Side-chain changes in a nanobody against a putative regulator protein

A tryptophan, flanked by methionine and isoleucine side chains, marks the largely helical site on the target, a putative regulator protein. The binder was a nanobody of 125 residues. Nothing was tested at the bench: all structures and effects on binding were model predictions.

Target sequence: MYQSELLDAYKKAKNYVQDKQIAHDLNVNASRISEMRKGRRYISDSEAVFLAENSGIDPEIALLGCHADRNENPHIKGMWENIAKKV

Starting nanobody: DVQLVESGGGSVQAGGSLRLSCAASGKTFDILIMGWFRQAPGKEREGVAAGITRGDSTYYADSVKGRFTVSLDNAENTVYLQMNSLKPEDTALYYCAALKRRRSGGRLVGFYNYWGQGTQVTVSS

Folding the sequences together gives this model.
């Protein structure tokens, strides 16, 4: 899922070691980050913009990736994922 | 605030061609992506082809590469799908879709997703 990659990029940009440090910055429970990585919860648009801006990632790319993640249909998800890579 | 109207669907024999059009109207300024999806009876909707409005980047599903061409006319806010070498498995309801930027105070905060009503393409053997 794209959202796990976005969390990894943020963690790297902040030189964080633990996901709970991301949870602190988003003002969410640490279990919510674990659920996002497992695809059990989606990153919100506001969270995606925050993570992207603090990771040197274009918010447009991050929002497209997270939009793709929300599609349960793999053929719709695949379309959005692929076009996002071409931005 | 955006309406999508598809046209150009119809019936054709295998090996034939059709050209689909989708015109966007309303508040179309900030549309980023326009594209085509399809749904055959008893199947899930799938992405077919898409293009970025202010660039040359396109996407094609593997099943249509080399046969279908997507193009955009940014001045008319219209996306086209040229379908060549049509096969019976291309039979589906074809939907236009658009992804428009959502802004607040000039800042990108998300996207709106718009869908047309669909146009039927039927390919007989």
């Amino acid at each position: 899922m794209y959202q796990s990659e976005l969390l990894d990029a943020y963690k790297k940009a902040k030189n964080y070691v633990q996901d709970k440090q991301i949870a602190h910055d988003l003002n969410v429970n640490a279990s919510r980050i674990s659920e996002m990585r497992k695809g059990r919860r989606y990153i919100s648009d506001s969270e995606a913009v925050f993570l992207a801006e603090n990771s040197g990632i274009d918010p447009e790319i991050a929002l497209l990736g997270c939009h793709a993640d929300r599609n349960e249909n793999p053929h719709i998800k695949g379309m959005w994922e692929n076009i996002a890579k071409k931005v | 605030d955006v309406q999508l109207v598809e046209s150009g669907g119809g019936s054709v024999q295998a090996g034939g061609s059709l050209r689909l059009s989708c015109a966007a109207s309303g508040k179309t300024f900030d549309i980023l992506i326009m594209g085509w999806f399809r749904q055959a009876p008893g199947k899930e909707r799938e992405g077919v082809a898409a293009g970025i409005t202010r660039g040359d980047s396109t996407y094609y599903a593997d099943s249509v590469k080399g046969r279908f061409t997507v193009s955009l006319d940014n001045a008319e806010n219209t996306v086209y799908l040229q379908m060549n070498s049509l096969k019976p498995e291309d039979t589906a309801l074809y939907y236009c879709a658009a992804l428009k930027r959502r802004r607040s105070g000039g800042r990108l905060v998300g996207f709106y997703n718009y869908w047309g009503q669909g146009t039927q393409v039927t390919v007989s053997s």

Numbering runs sequentially along each chain and follows no antibody scheme. Initially, the binder's framework, CDR1 and CDR2 covered the target's hydrophobic Ile76, Met79, Trp80 and Ile83. CDR3 lay over target Leu63, Leu64 and His67 and formed salt bridges to Asp45, Glu53 and Glu60. Each trial was made from, and compared with, the best design so far, called the template.

The first trial, Tyr59→Val in CDR2, ranked far higher and became the template. The tyrosine had rested on target Met79, Asn82 and Ile83; valine kept the latter two and touched Lys86. Binder Thr58 lost its backbone hydrogen bond to Lys86, while binder Gly47 gained one to the backbone of target His75. The smaller side chain may have let the nanobody settle closer to this helix.

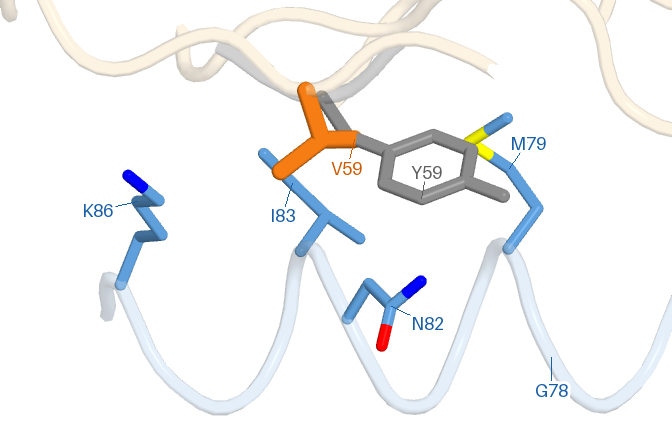
Tyr59→Val beside target Met79, Asn82, Ile83 and Lys86, with the old side chain gray, the new one orange and target residues blue. In every panel, a dashed line is a polar contact in that particular model; a bond that most other predictions lack is treated as absent in the text.

Ala50→Val/Phe111→Ile, in CDR2 and CDR3 respectively, ranked higher, and both changes were kept. Val50 added target Ile83 to alanine's contact with Met79. Ile111 retained the packing on target Leu63 and Leu64 and gained a backbone hydrogen bond to Asp45. The Thr58 bond returned, although binder Arg102 lost its salt bridge to Asp45. Branched aliphatic side chains plausibly suited both greasy patches, but this trial could not divide the credit.

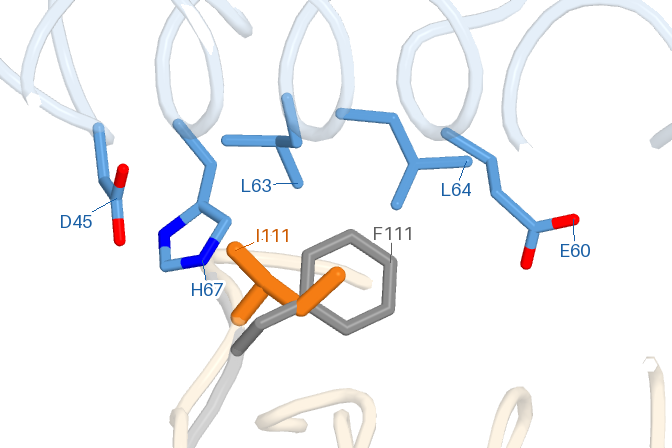
Phe111→Ile among target Asp45, Glu60, Leu63, Leu64 and His67.

Ile33→Thr/Leu99→Ile ranked far lower, and the model could no longer place the nanobody reliably. In the template, Ile33 of CDR1 lay against target Ile83, and Leu99 of CDR3 against His67 and Trp80. Added polarity at 33 or altered branching at 99 could have been responsible.

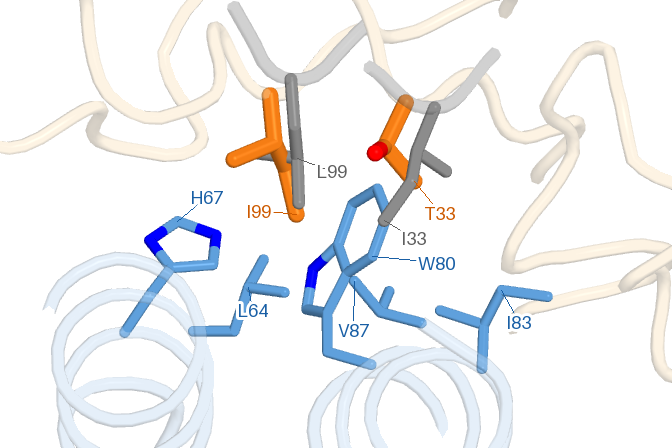
Ile33→Thr/Leu99→Ile, overlaid on the template's pose, with target Leu64, His67, Trp80 and Ile83.

With Val109→Tyr in CDR3, the design ranked much worse and had no dependable binding mode. Valine had only grazed target Asp45, Ser46, Val49 and Leu63. Those light contacts apparently did not mean there was room for an aromatic ring.

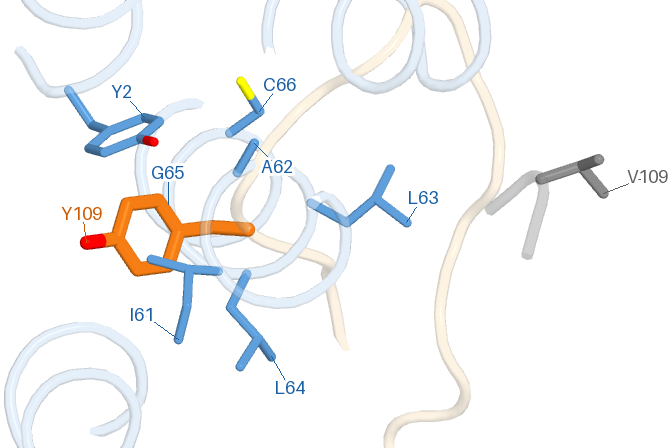
Val109→Tyr, overlaid on the template's pose, near target Ala62, Leu63, Leu64 and Cys66.

Ile111→Val ranked about level with the template, which was retained. Valine stayed on target Leu63 and touched His67, giving up Leu64 and the backbone bond to Asp45. A slightly shorter aliphatic side chain seemed to serve equally well.

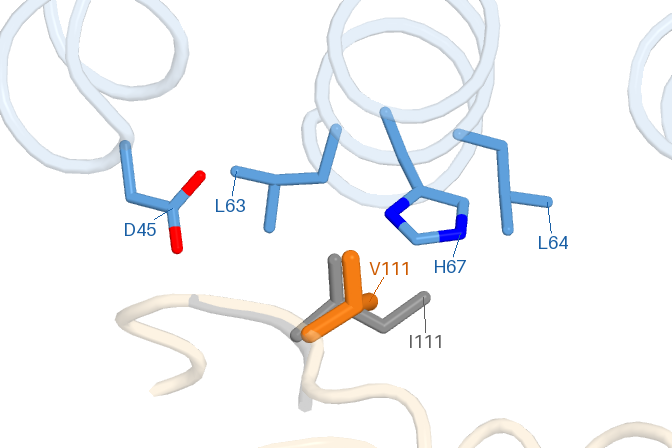
Ile111→Val with target Asp45, Leu63, Leu64 and His67.

At the same position, Ile111→Tyr ranked far worse, leaving the complex uncertain. The change put a bulky ring with a polar hydroxyl where isoleucine had met target Leu63 and Leu64. Phenylalanine had been accommodated in the starting design, so the hydroxyl was a likely part of the problem.

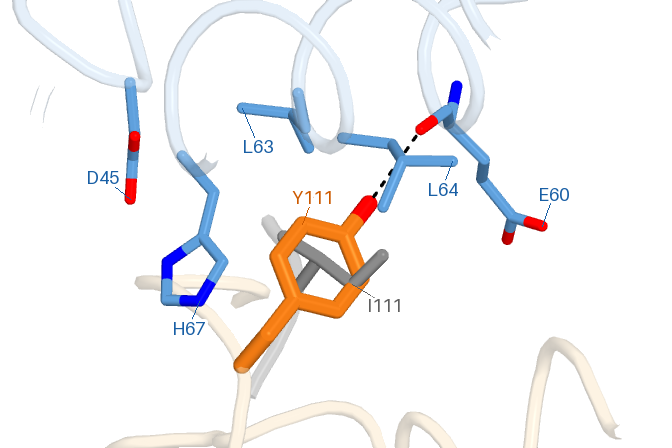
Ile111→Tyr with target Asp45, Glu60, Leu63, Leu64 and His67.

Gly110→Arg, one residue earlier in CDR3, ranked much lower, with no convincing placement. Glycine had made only glancing contact with target Asp45 and Leu63. Although arginine might have paired with the aspartate, the loop probably needed glycine's small size or backbone freedom.

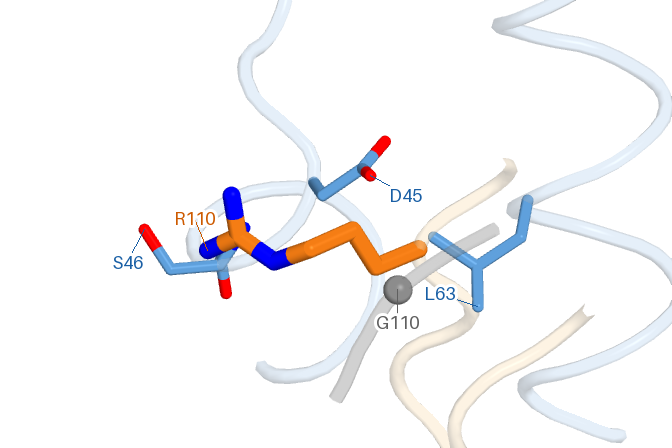
Gly110→Arg, overlaid on the template's pose, beside target Asp45, Ser46 and Leu63.

The Arg107→Asn variant in CDR3 ranked far below the template, and its position on the target was unresolved. Arginine had formed a salt bridge with target Glu53. Asparagine is short and neutral and presumably could not replace it.

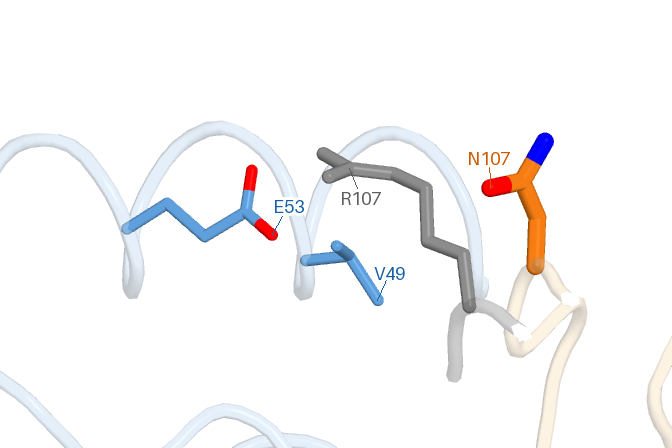
Arg107→Asn, overlaid on the template's pose, with target Val49 and Glu53.

Arg107→Tyr also ranked far lower and gave no trustworthy complex. Tyrosine offered more reach and a hydrogen-bond donor, but no positive charge for target Glu53. Together, the two substitutions suggested that the salt bridge helped anchor CDR3.

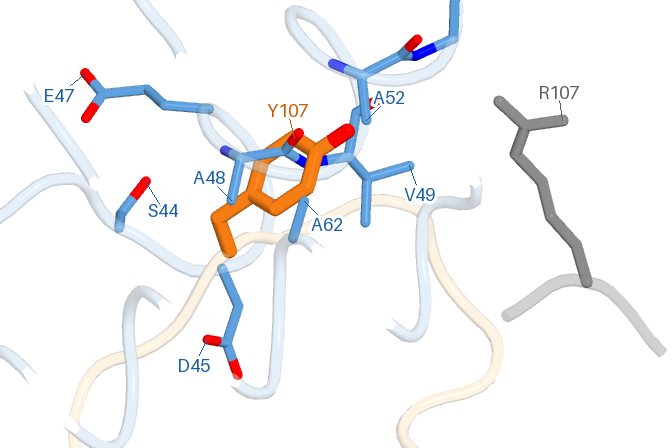
Arg107→Tyr, overlaid on the template's pose, near target Asp45, Val49, Ala52 and Glu53.

Leu99→Gln ranked much worse, and no well-defined arrangement emerged. Glutamine is close to leucine in size, but it replaced the hydrocarbon resting on target His67 and Trp80 with an amide. Burying that polar group against the rings was probably costly.

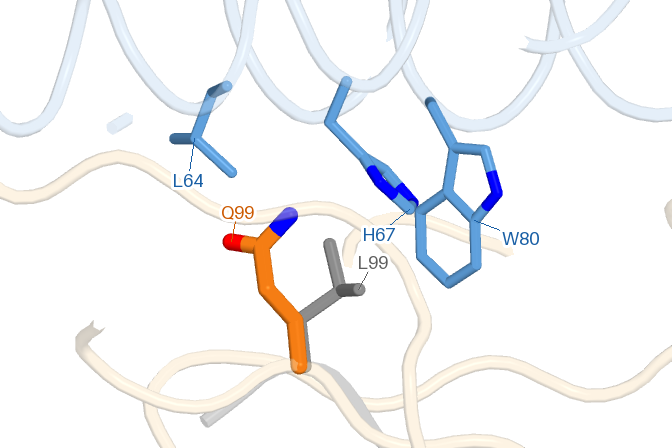
Leu99→Gln, overlaid on the template's pose, with target Leu64, His67 and Trp80.

The pair Ile33→Glu/Asn113→Tyr ranked far lower, again without a reliable complex. It put a charge where binder Ile33 had met target Ile83, and a large ring where Asn113 of CDR3 had hydrogen-bonded to target His67. Either change could have disrupted the interface.

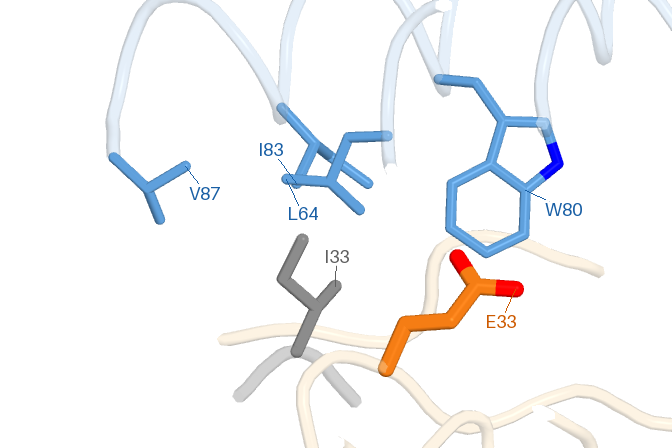
Ile33→Glu with target Leu64, Trp80, Ile83 and Val87.

Tyr112→Asp in CDR3 ranked better and became the template. Neither side chain made lasting contact with the target. Elsewhere, binder Arg102 regained its salt bridge to target Asp45, while Ile111 lost its backbone bond to that residue. An indirect effect on this arginine-rich loop was possible, but the contacts did not settle the cause.

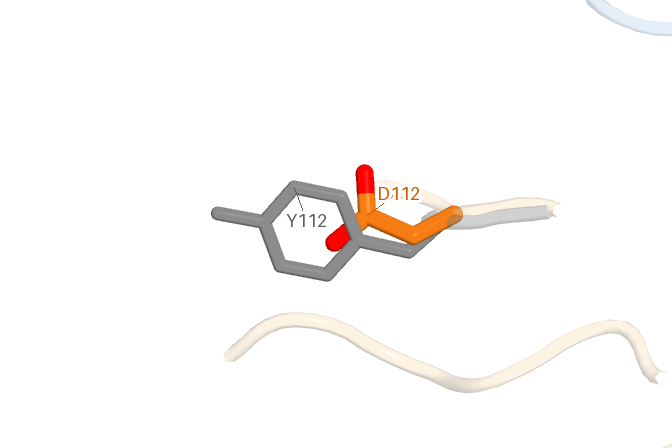
Tyr112→Asp, with no target residue near enough to be drawn.

Restoring the starting residue with Ile111→Phe ranked lower. Isoleucine in this template touched only target Leu63, whereas the ring also reached Glu60 and Leu64. However, binder Ala97 left target Trp80, Leu108 left Pro59, and Asn113 lost its hydrogen bond to His67. The ring appeared to win its extra contacts by displacing the rest of CDR3.

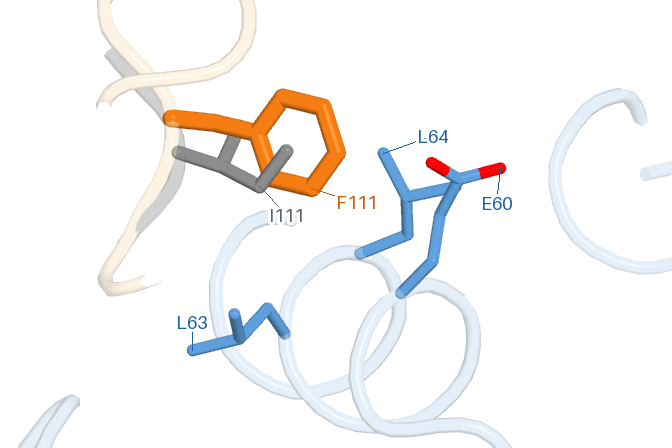
Ile111→Phe against target Glu60, Leu63 and Leu64.

For Leu99→Ala, the ranking was far worse. Alanine still touched target Trp80 but no longer reached His67. Binder Ile33 and Asn113 moved onto Trp80, while Ala97 left it and framework Glu44 lost its packing on target Asn73. The new contacts apparently could not make up for the volume leucine had filled.

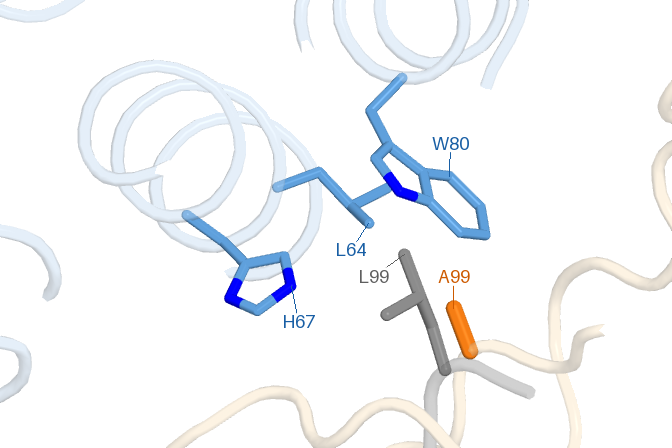
Leu99→Ala with target Leu64, His67 and Trp80.

The double reversion Val50→Ala/Ile111→Phe ranked worse. Ala50 kept target Met79 but lost Ile83, and Phe111 again spread over Glu60, Leu63 and Leu64. Binder Thr58 lost its bond to target Lys86, and Leu108 left Pro59. Because Ile111→Phe had ranked lower by itself, the separate value of Val50 remained uncertain.

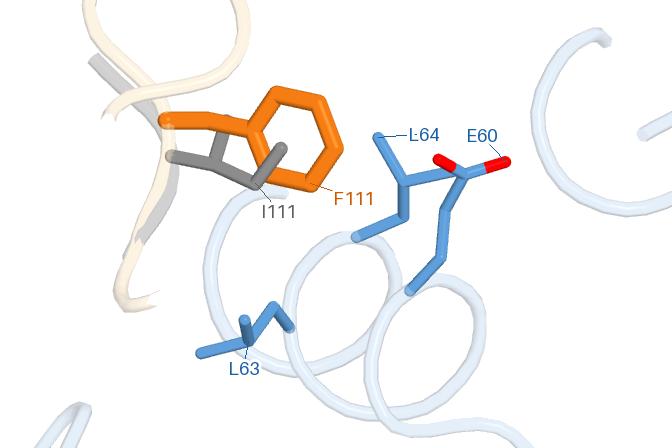
Ile111→Phe, one change of the pair, with target Glu60, Leu63 and Leu64.

Leu99→Thr/Arg101→His, both in CDR3, ranked much lower. Threonine only brushed target Leu64 and Trp80, without leucine's packing on His67 and Trp80. Histidine stayed against target Glu60 but lost arginine's salt bridge, and binder Arg54 paired with that glutamate instead. Weaker packing and the lost charge may both have contributed.

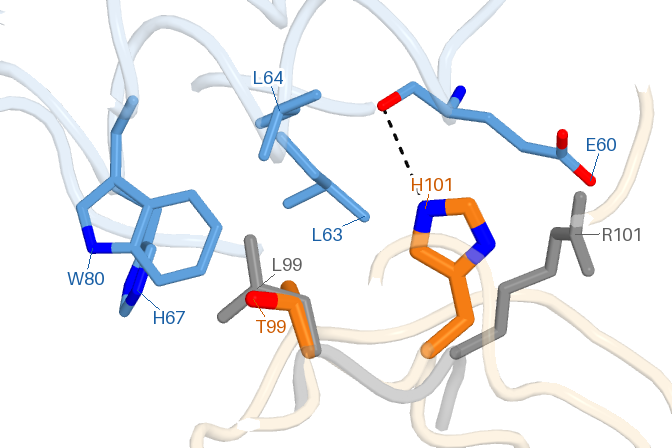
Leu99→Thr/Arg101→His with target Glu60, Leu63, Leu64, His67 and Trp80.

Val59→Tyr/Leu99→Arg ranked far below the template and could not be placed with confidence. It restored the bulky ring where valine had packed on target Met79, Asn82, Ile83 and Lys86, and put a long, charged side chain in leucine's place by His67 and Trp80. Earlier single changes had favored valine at 59 and leucine at 99, so both substitutions were suspect.

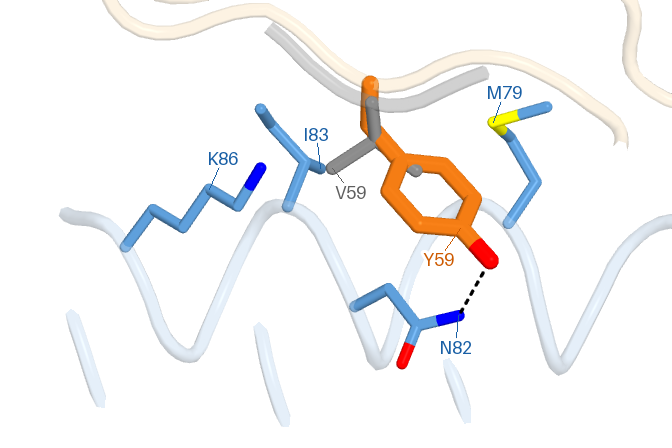
Val59→Tyr beside target Met79, Asn82, Ile83 and Lys86.

The best design overall carried Ala50→Val/Tyr59→Val/Phe111→Ile/Tyr112→Asp. It ranked far higher than the starting nanobody, with a confidently predicted interface.

Final sequence: DVQLVESGGGSVQAGGSLRLSCAASGKTFDILIMGWFRQAPGKEREGVAVGITRGDSTVYADSVKGRFTVSLDNAENTVYLQMNSLKPEDTALYYCAALKRRRSGGRLVGIDNYWGQGTQVTVSS

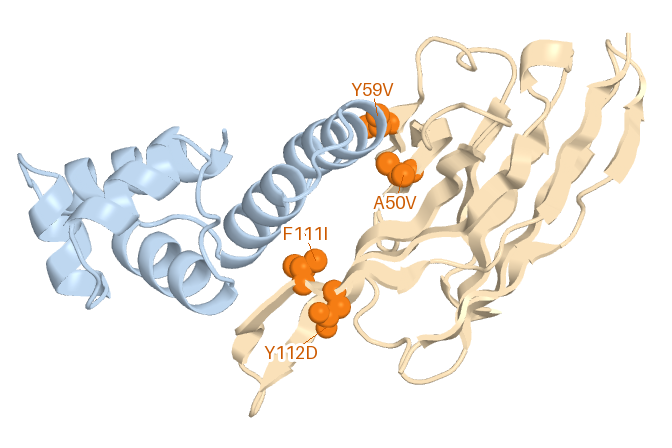
The final complex, with the target pale blue, the binder pale orange and side chains that differ from the start shown as orange spheres.

The predictions favored closely fitted hydrophobic side chains bordered by positive charges. Target Met79 and Ile83 were covered by small branched residues, with valine clearly preferred to tyrosine at binder position 59 and Val50 supported less directly. Target His67 and Trp80 favored leucine at 99, and Leu63 favored isoleucine or valine at 111. Arginine at 107, facing target Glu53, outranked both neutral replacements, and aspartate outranked tyrosine at 112 without steady target contact.

Binder Ile33, Arg101 and Asn113, facing target Ile83, Glu60 and His67, were changed only in pairs, so the case for keeping them was weaker. Phe37 on the hydrophobic helix and Arg102 opposite Asp45 were never varied. The changes to avoid, on these predictions, were aromatic rings at 59, 109 and 111, arginine in place of Gly110, small or polar residues at 99, and loss of the charge at 107.